A phenylalanine on a strand, with an arginine and a glycine just before it, was the landmark of an arginine-rich site on the target, a phosphonate metabolism protein from unclassified Paracoccaceae. Nothing was measured at the bench: all structures and all changes in binding were computed.

Target sequence: MNFSRYAIYYIPDLPLFQIGSDWLGWNSITGQDTLLSADHHRITDRPRKYGFHATVKPPFSLASNSTLGELQNAFHAFCATVSPATGGTLKISRLGRFLAMTQDVQSNEVTELAASTVSHFDKFRAPQSDQDIEKRRQRRLTPEQDALMLRWGYPYVMQEFKFHMTLTGPLQNDEIDTIKHDANTRFQEFLGQPLKIASLALLGEDSDSGRFHVINKLSLQM

Starting minibinder, 64 residues: QELDPESYIIFYLDLEEKLKNGELTKEFIDSLFAERGGESAEDQLLNMDSSELIRVMDAFLASR

In silico complex, binder last:
Amino acid sequence: MNFSRYAIYYIPDLPLFQIGSDWLGWNSITGQDTLLSADHHRITDRPRKYGFHATVKPPFSLASNSTLGELQNAFHAFCATVSPATGGTLKISRLGRFLAMTQDVQSNEVTELAASTVSHFDKFRAPQSDQDIEKRRQRRLTPEQDALMLRWGYPYVMQEFKFHMTLTGPLQNDEIDTIKHDANTRFQEFLGQPLKIASLALLGEDSDSGRFHVINKLSLQM
Amino acid sequence: QELDPESYIIFYLDLEEKLKNGELTKEFIDSLFAERGGESAEDQLLNMDSSELIRVMDAFLASR
């Protein structure tokens, strides 16, 4: 399997990860699809390729002077020295035409963990092309977000980082309330529980399928 | 139509947080609703719940 990009994600433990994977139709740990109804397949199409996750370091191309083995070694070392982060309580939020699992309040610990991860692994990131920069600027970035994009290759990092686990692609307005109710039912055991990030995962995007696969999932230092 | 899901989600999360915390600036609100500007539009935004604000922002983005 040839990987075109890598990412560092939060992947929940079981049973939440299995429930989220069955919801989206893709399990990034097992590399298996879940059969979905036509309607459910449609509404989860956009997020499915990533699997159920929260982004900690966004997808990046590997720097030409780095290897996957070097990235994996650095990932093992990083996870052995970084403490778990506790966040706010989990809920399902309507965010425009999208649904995502979010926190009631984002903690400094979660923000700091994501920032540390972005900064520590930046040496493995290939530079953005001019085309990448132009495309991202069409997204109405604030001056601060534009500066972060130029520095870190992505605008929504550091103080601009917002934890979320995407549940759907863009929904029609007349279906959002029904789908949100279904999601609240499906995930109800975990809603109102604190977020605890006690592990991170290194993933690769399969160059053929575009699906993300877990390469390593490692516990953080207890 | 080609809204990046990540940008859209993060925009609404930031907006929702600022609204709940009372941290929305008049300058930011005015930039979103320039055609509806003035204190009455600002008062409407400050009193909106998250669902109402999301619908307004979604309509604005769809008008492009």
């Amino acid at each position: 399997m040839n990987f075109s990009r890598y990412a560092i994600y939060y992947i929940p433990d079981l049973p939440l990860f299995q429930i989220g994977s069955d919801w989206l139709g893709w399990n990034s740990i097992t590399g298996q699809d879940t059969l979905l109804s036509a309607d459910h397949h449609r509404i989860t199409d956009r997020p499915r390729k990533y699997g159920f996750h929260a982004t900690v370091k966004p997808p990046f191309s590997l720097a030409s002077n780095s290897t996957l083995g070097e990235l994996q070694n650095a990932f093992h070392a990083f996870c052995a020295t970084v403490s778990p982060a506790t966040g706010g309580t989990l809920k399902i939020s309507r965010l425009g035409r999208f649904l995502a699992m979010t926190q009631d309040v984002q903690s400094n610990e979660v923000t700091e963990l994501a920032a540390s991860t972005v900064s520590h692994f930046d040496k493995f990131r290939a530079p953005q092309s001019d085309q990448d920069i132009e495309k991202r600027r069409q997204r109405r970035l604030t001056p601060e977000q534009d500066a972060l994009m130029l520095r870190w290759g992505y605008p929504y990092v550091m103080q601009e980082f917002k934890f979320h686990m995407t549940l759907t692609g863009p929904l029609q307005n007349d279906e959002i309330d029904t789908i949100k109710h279904d999601a609240n039912t499906r995930f109800q055991e975990f809603l109102g529980q604190p977020l605890k990030i006690a592990s991170l995962a290194l993933l690769g995007e399969d160059s053929d399928s575009g699906r993300f696969h877990v390469i390593n999932k490692l516990s953080l230092q207890m | 139509q080609e809204l990046d899901p990540e940008s859209y989600i993060i925009f609404y999360l930031d907006l929702e947080e600022k609204l709940k915390n009372g941290e929305l600036t008049k300058e930011f609100i005015d930039s979103l609703f320039a055609e509806r500007g003035g204190e009455s539009a600002e008062d409407q935004l400050l009193n909106m719940d998250s669902s109402e604000l999301i619908r307004v922002m979604d309509a604005f983005l769809a008008s492009r």

The binder's first helix lay across the site, with Pro5, Tyr8 and Ile9 against that phenylalanine, target Phe98, and with Asp14 and Glu17 paired with target Lys162. Its fourth helix reached target Gly96, Arg97 and Arg140. Each candidate carried one substitution in the baseline, meaning the best design so far, which at first was the starting sequence.

## Candidate 1: position 6

The substitution was glutamate 6 to serine, in the binder's first helix, where the glutamate had hydrogen-bonded to target His164. Predicted binding was essentially unchanged, and the baseline was kept. The candidate could not be placed reliably on the target, so the serine's contacts remained unknown.

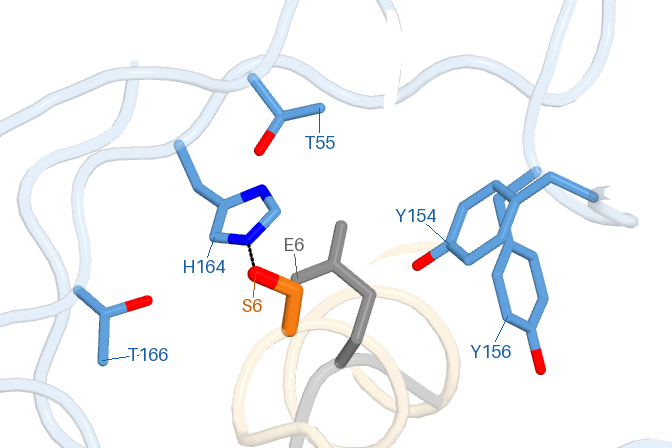
Glutamate 6 to serine, with the old side chain gray, the new one orange, and target Thr55, Tyr154, Tyr156, His164 and Thr166 blue. In every panel, a dashed line is a polar contact in that particular model; the discussion ignores those that don't recur across predictions.

## Candidate 2: position 64

Changing arginine 64 to methionine removed a positive charge from the binder's last residue, which had no lasting contact with the target. The calculation showed no preference, and arginine stayed. Methionine found no stable partner either, which probably explained the tie.

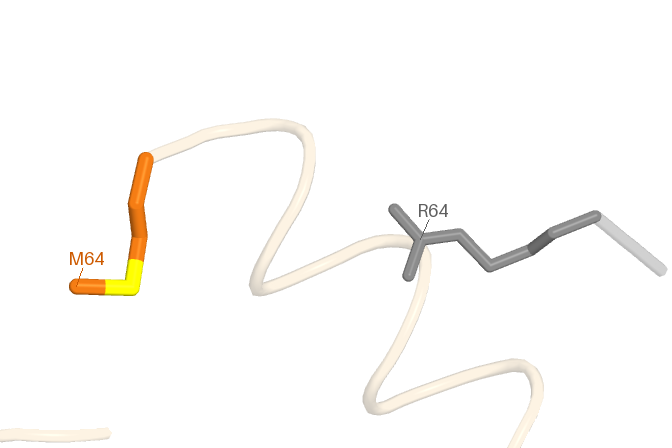
Arginine 64 to methionine, with the old binder laid onto the new pose and no target residue near enough to draw.

## Candidate 3: position 13

In the first helix, leucine 13 to glutamate put a charge where leucine had rested against target Leu95, Thr102, Lys162 and His164. The candidate came out level in the prediction and was set aside.

The pose shifted, and Glu13 kept only target Leu95 and Lys162. Binder Ile9 now met target Leu95, Phe11 met target Arg139, and Asp14 hydrogen-bonded to target Gln145, while packing elsewhere against target Tyr156 and Lys162 was lost. These gains and losses may have cancelled.

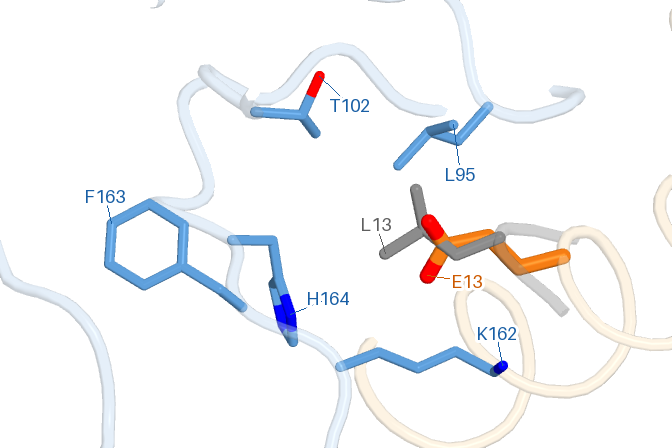
Leucine 13 to glutamate among target Leu95, Thr102, Lys162, Phe163 and His164.

## Candidate 4: position 64

Arginine 64 to aspartate reversed the charge of the binder's unengaged terminal side chain. Predicted affinity held about steady, so the baseline stood. Asp64 formed a salt bridge with target Arg140, but binder Asp14 came near the like charge of target Glu160. That repulsion may have offset the bridge, or an ion pair at a loose chain end may have been worth little.

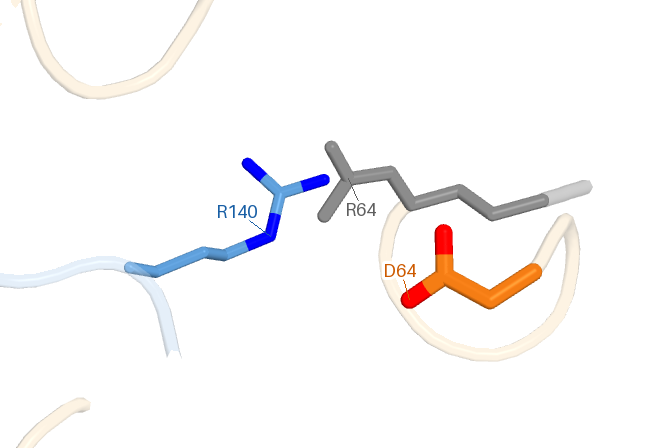
Arginine 64 to aspartate beside target Arg140.

## Candidate 5: position 64

A longer acid took the same partnerless position with arginine 64 to glutamate. It was neither favored nor disfavored by the calculation, and was not kept. Its pose was too uncertain to show whether glutamate reached target Arg140, though the tie suggested that charge mattered little here.

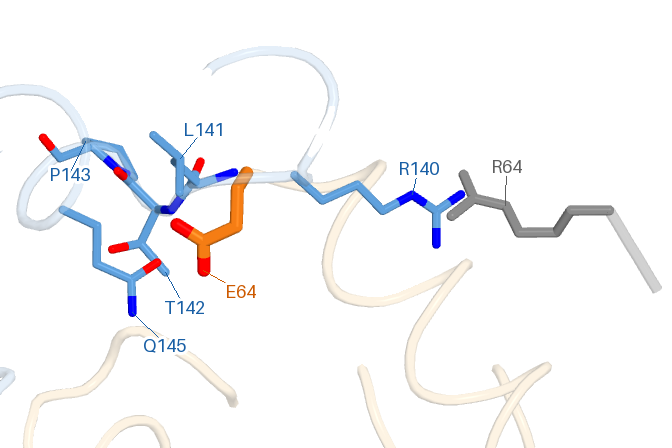
Arginine 64 to glutamate, laid onto the earlier design's pose, with target Arg140, Leu141, Thr142, Pro143 and Gln145.

## Candidate 6: position 8

Tyrosine 8 to tryptophan enlarged a first-helix ring that had lain against target Gly96 and Phe98. This candidate was predicted to bind better and became the baseline.

In a shifted pose, Trp8 contacted target Arg97 and Phe98. Binder Leu46 gained packing and a backbone hydrogen bond with target Arg94, and Glu6 settled against target His164. Binder Ser7 let go of target Tyr156, as did Leu13 of target Thr102. An indole offers a broad face to arginine and phenylalanine, but the benefit may have come from the repositioning as a whole.

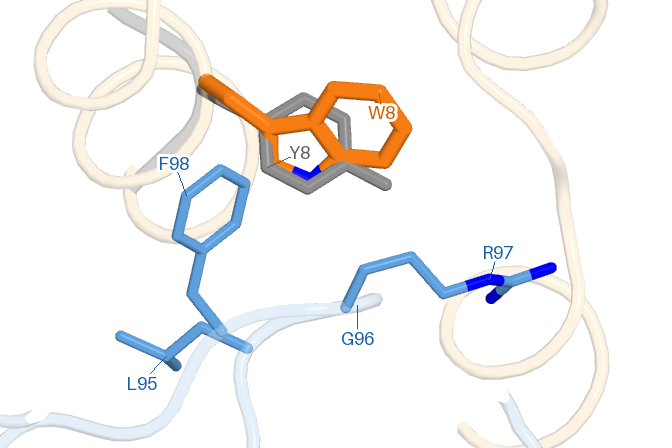
Tyrosine 8 to tryptophan with target Leu95, Gly96, Arg97 and Phe98.

## Candidate 7: position 4

Aspartate 4 to glutamine neutralized a binder loop residue that, in the new baseline, formed a salt bridge with target Arg139. Predicted affinity fell, and aspartate was retained. Loss of the charge pair was a plausible cause, but no dependable pose was available to confirm it.

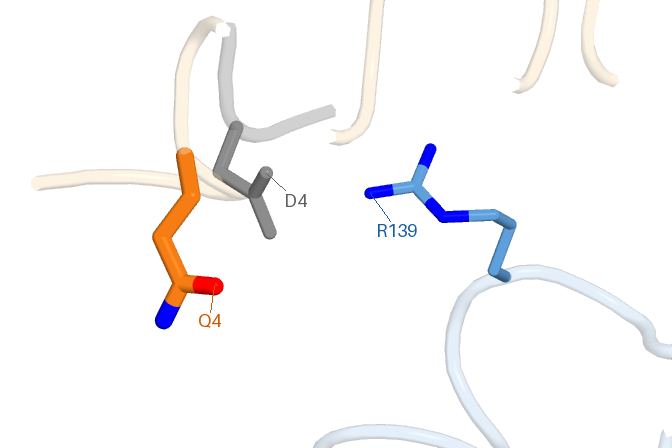
Aspartate 4 to glutamine near target Arg139.

## Candidate 8: position 58

In the fourth helix, aspartate 58 to proline replaced a residue that both leaned on target Arg140 and paired with its charge. The candidate came out behind in the prediction and was dropped.

Pro58 still touched Arg140 but could not form the salt bridge. Binder Leu46 also lost its backbone hydrogen bond to target Arg94, although some first-helix contacts returned. The missing charge could have been responsible, as could strain from proline, which lacks the amide hydrogen that helices rely on.

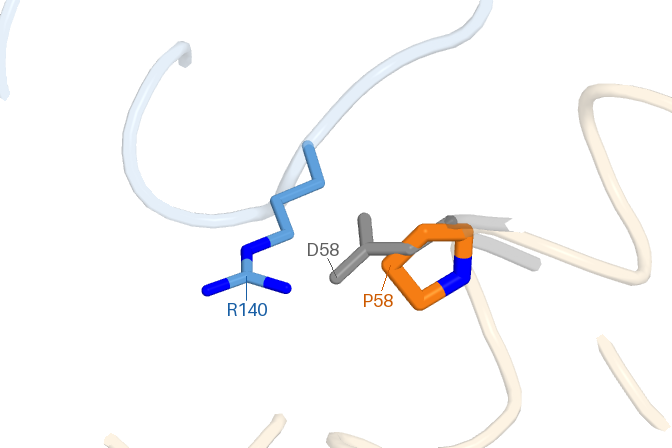
Aspartate 58 to proline next to target Arg140.

## Candidate 9: position 10

Isoleucine 10 to asparagine made a first-helix residue polar where it had touched target Tyr156 and His164. Predicted binding was improved, and Asn10 joined Trp8 in the baseline. Asparagine stayed against Tyr156, left His164 and showed no new hydrogen bond, so the contacts did not explain the gain.

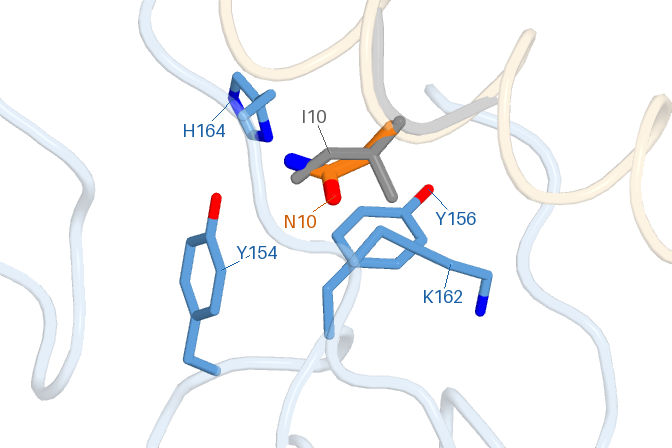
Isoleucine 10 to asparagine among target Tyr154, Tyr156, Lys162 and His164.

## Candidate 10: position 61

Leucine 61 to alanine shortened a fourth-helix side chain that had sat against target Thr142. The calculation disfavored it, and leucine stayed. Ala61 made no persistent contact with the target, presumably because a methyl group could not span the gap that leucine had filled.

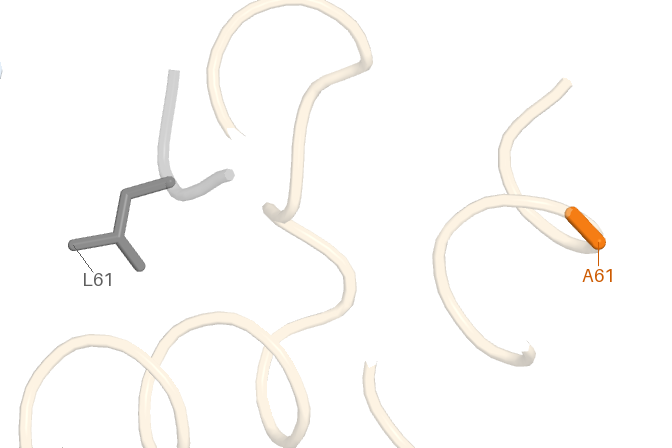
Leucine 61 to alanine, with the old binder overlaid on the new pose and no target residue close enough to show.

## Candidate 11: position 11

Phenylalanine 11 to threonine exchanged a first-helix ring that had only grazed target Arg139, Arg140 and Tyr156. Predicted affinity rose, and Thr11 was carried forward with Trp8 and Asn10.

Threonine packed against target Arg139 and hydrogen-bonded to it. Binder Trp8 picked up contacts with target Arg97 and Pro170, and Asn47 a backbone hydrogen bond with target Asn173. Hydrogen bonds from binder Leu3 to target Arg46 and from Glu6 to target Thr166 were lost. A small hydroxyl-bearing residue probably suited Arg139 better than a loosely placed ring.

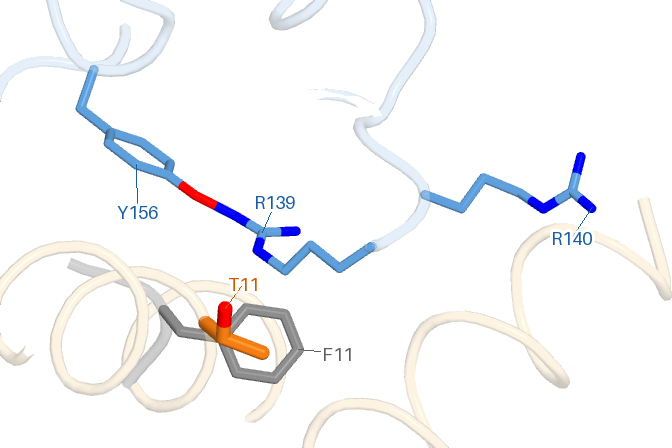
Phenylalanine 11 to threonine with target Arg139, Arg140 and Tyr156.

## Candidate 12: position 47

The substitution was asparagine 47 to methionine, in the third helix. The asparagine had hydrogen-bonded to target Arg94, made backbone hydrogen bonds with target Arg97 and Asn173, and rested on the latter. The prediction was a near tie, leaving the baseline in place.

Met47 kept everything except the Arg94 bond. Binder Asp4 and Ser7 gained polar contacts with target Arg139, while Thr11 lost its hydrogen bond there and Asp14 its bridge to target Lys162. The surviving backbone bonds and these exchanges probably cushioned the change.

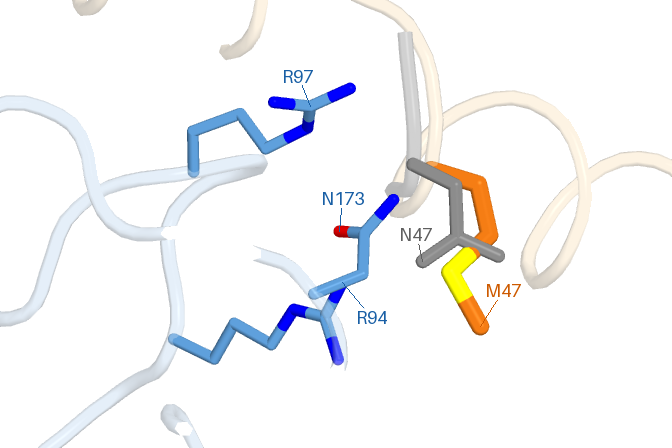
Asparagine 47 to methionine beside target Arg94, Arg97 and Asn173.

## Candidate 13: position 8

Tryptophan 8 to tyrosine restored the starting residue where the indole now touched target Arg97, Phe98 and Pro170. The candidate was predicted to bind about equally well, and Trp8 remained.

Tyr8 lay against target Gly96, Arg97 and Phe98 and hydrogen-bonded to the Arg97 backbone, perhaps making up for the lost Pro170 contact. Tryptophan's earlier advantage thus seemed to depend on the surrounding sequence and pose.

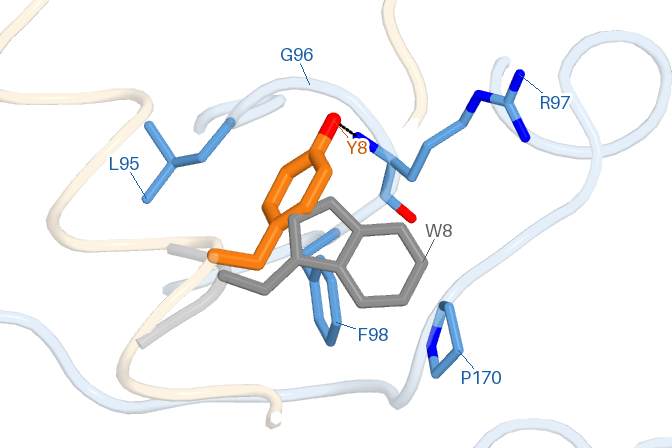
Tryptophan 8 to tyrosine with target Leu95, Gly96, Arg97, Phe98 and Pro170.

## Candidate 14: position 46

Leucine 46 to lysine added a positive charge to a third-helix residue that had packing and a backbone hydrogen bond with target Arg94. Predicted binding hardly moved, and leucine was kept.

Lysine preserved both interactions, plausibly because its long aliphatic stem could stand in for leucine. Elsewhere, binder Met57 reached target Arg140, while Thr11 lost its hydrogen bond to target Arg139 and Asp14 its bridge to target Lys162.

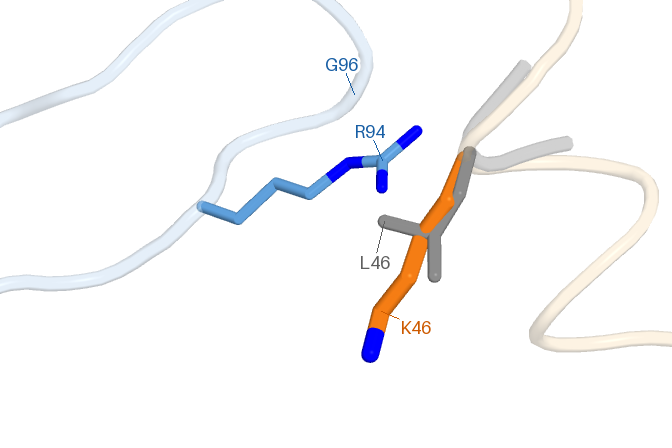
Leucine 46 to lysine near target Arg94 and Gly96.

## Candidate 15: position 49

Aspartate 49 to leucine made a binder loop residue hydrophobic where it had just brushed target Arg97. This candidate came out far behind in the prediction and was not adopted.

Leu49 pressed against target Arg97 and Phe98, and the pose shifted. Binder Trp8 lost target Arg97 and Pro170, and Leu3 lost target Arg139, although hydrogen bonds to target Arg46 and Thr166 returned. The leucine may have competed with Trp8 for the same surface, while also removing a charge suited to this basic patch.

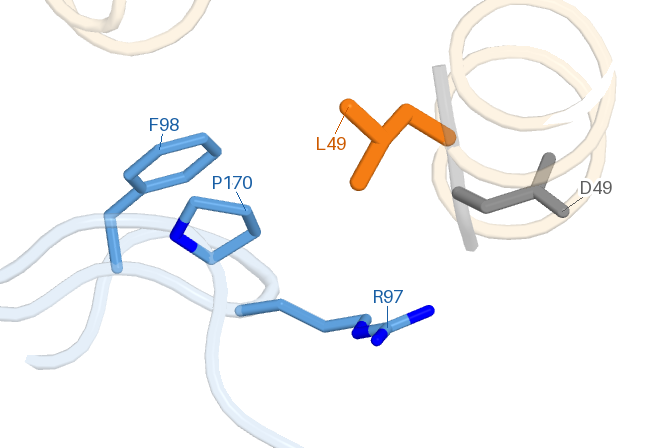
Aspartate 49 to leucine with target Arg97, Phe98 and Pro170.

## Candidate 16: position 1

Glutamine 1 to histidine altered the binder's first residue, which had made only glancing contact with target Gln138. Predicted affinity fell steeply, and glutamine stayed.

His1 merely skimmed target Lys135. Binder Trp8 traded target Arg97 and Pro170 for Arg139, and Thr11 lost its hydrogen bond to that arginine, while Ile9 and Met57 gained packing. The rearrangement may have been costly, but the local contacts did not show why histidine would cause it.

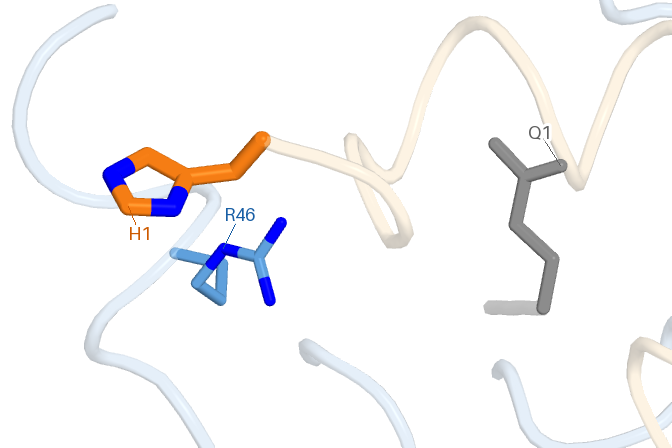
Glutamine 1 to histidine, with the old binder laid onto the new pose and target Arg46 drawn.

## What the predictions favored

Candidate 11 was the best design overall and was predicted to bind far better than the start. It combined tyrosine 8 to tryptophan, isoleucine 10 to asparagine and phenylalanine 11 to threonine, and its interface was modelled with confidence.

Final sequence: QELDPESWINTYLDLEEKLKNGELTKEFIDSLFAERGGESAEDQLLNMDSSELIRVMDAFLASR

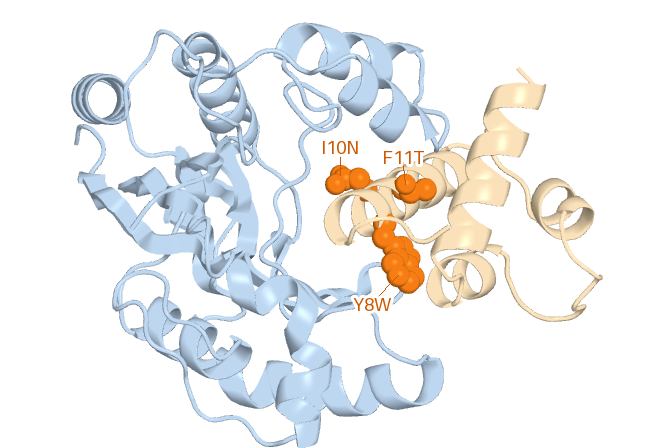
The whole final complex, with the target pale blue, the binder pale orange, and the substituted Trp8, Asn10 and Thr11 side chains as orange spheres.

The predictions favored a first helix that covered target Phe98 with Pro5, Ile9 and an aromatic residue at position 8, where tryptophan and tyrosine ultimately served about equally. They preferred small polar residues at binder positions 10 and 11: asparagine against target Tyr156 and threonine bonded to target Arg139. Further support appeared to come from acids at binder positions 4 and 58, near target Arg139 and Arg140, and from a leucine at 61, long enough to reach target Thr142. Binder positions 46 and 47 held target Arg94, Arg97 and Asn173 partly through backbone bonds and tolerated the replacements tried, as did positions 6, 13 and 64.

The calculation argued against glutamine at binder position 4, proline at 58 and alanine at 61, and most strongly against leucine at 49 and histidine at 1.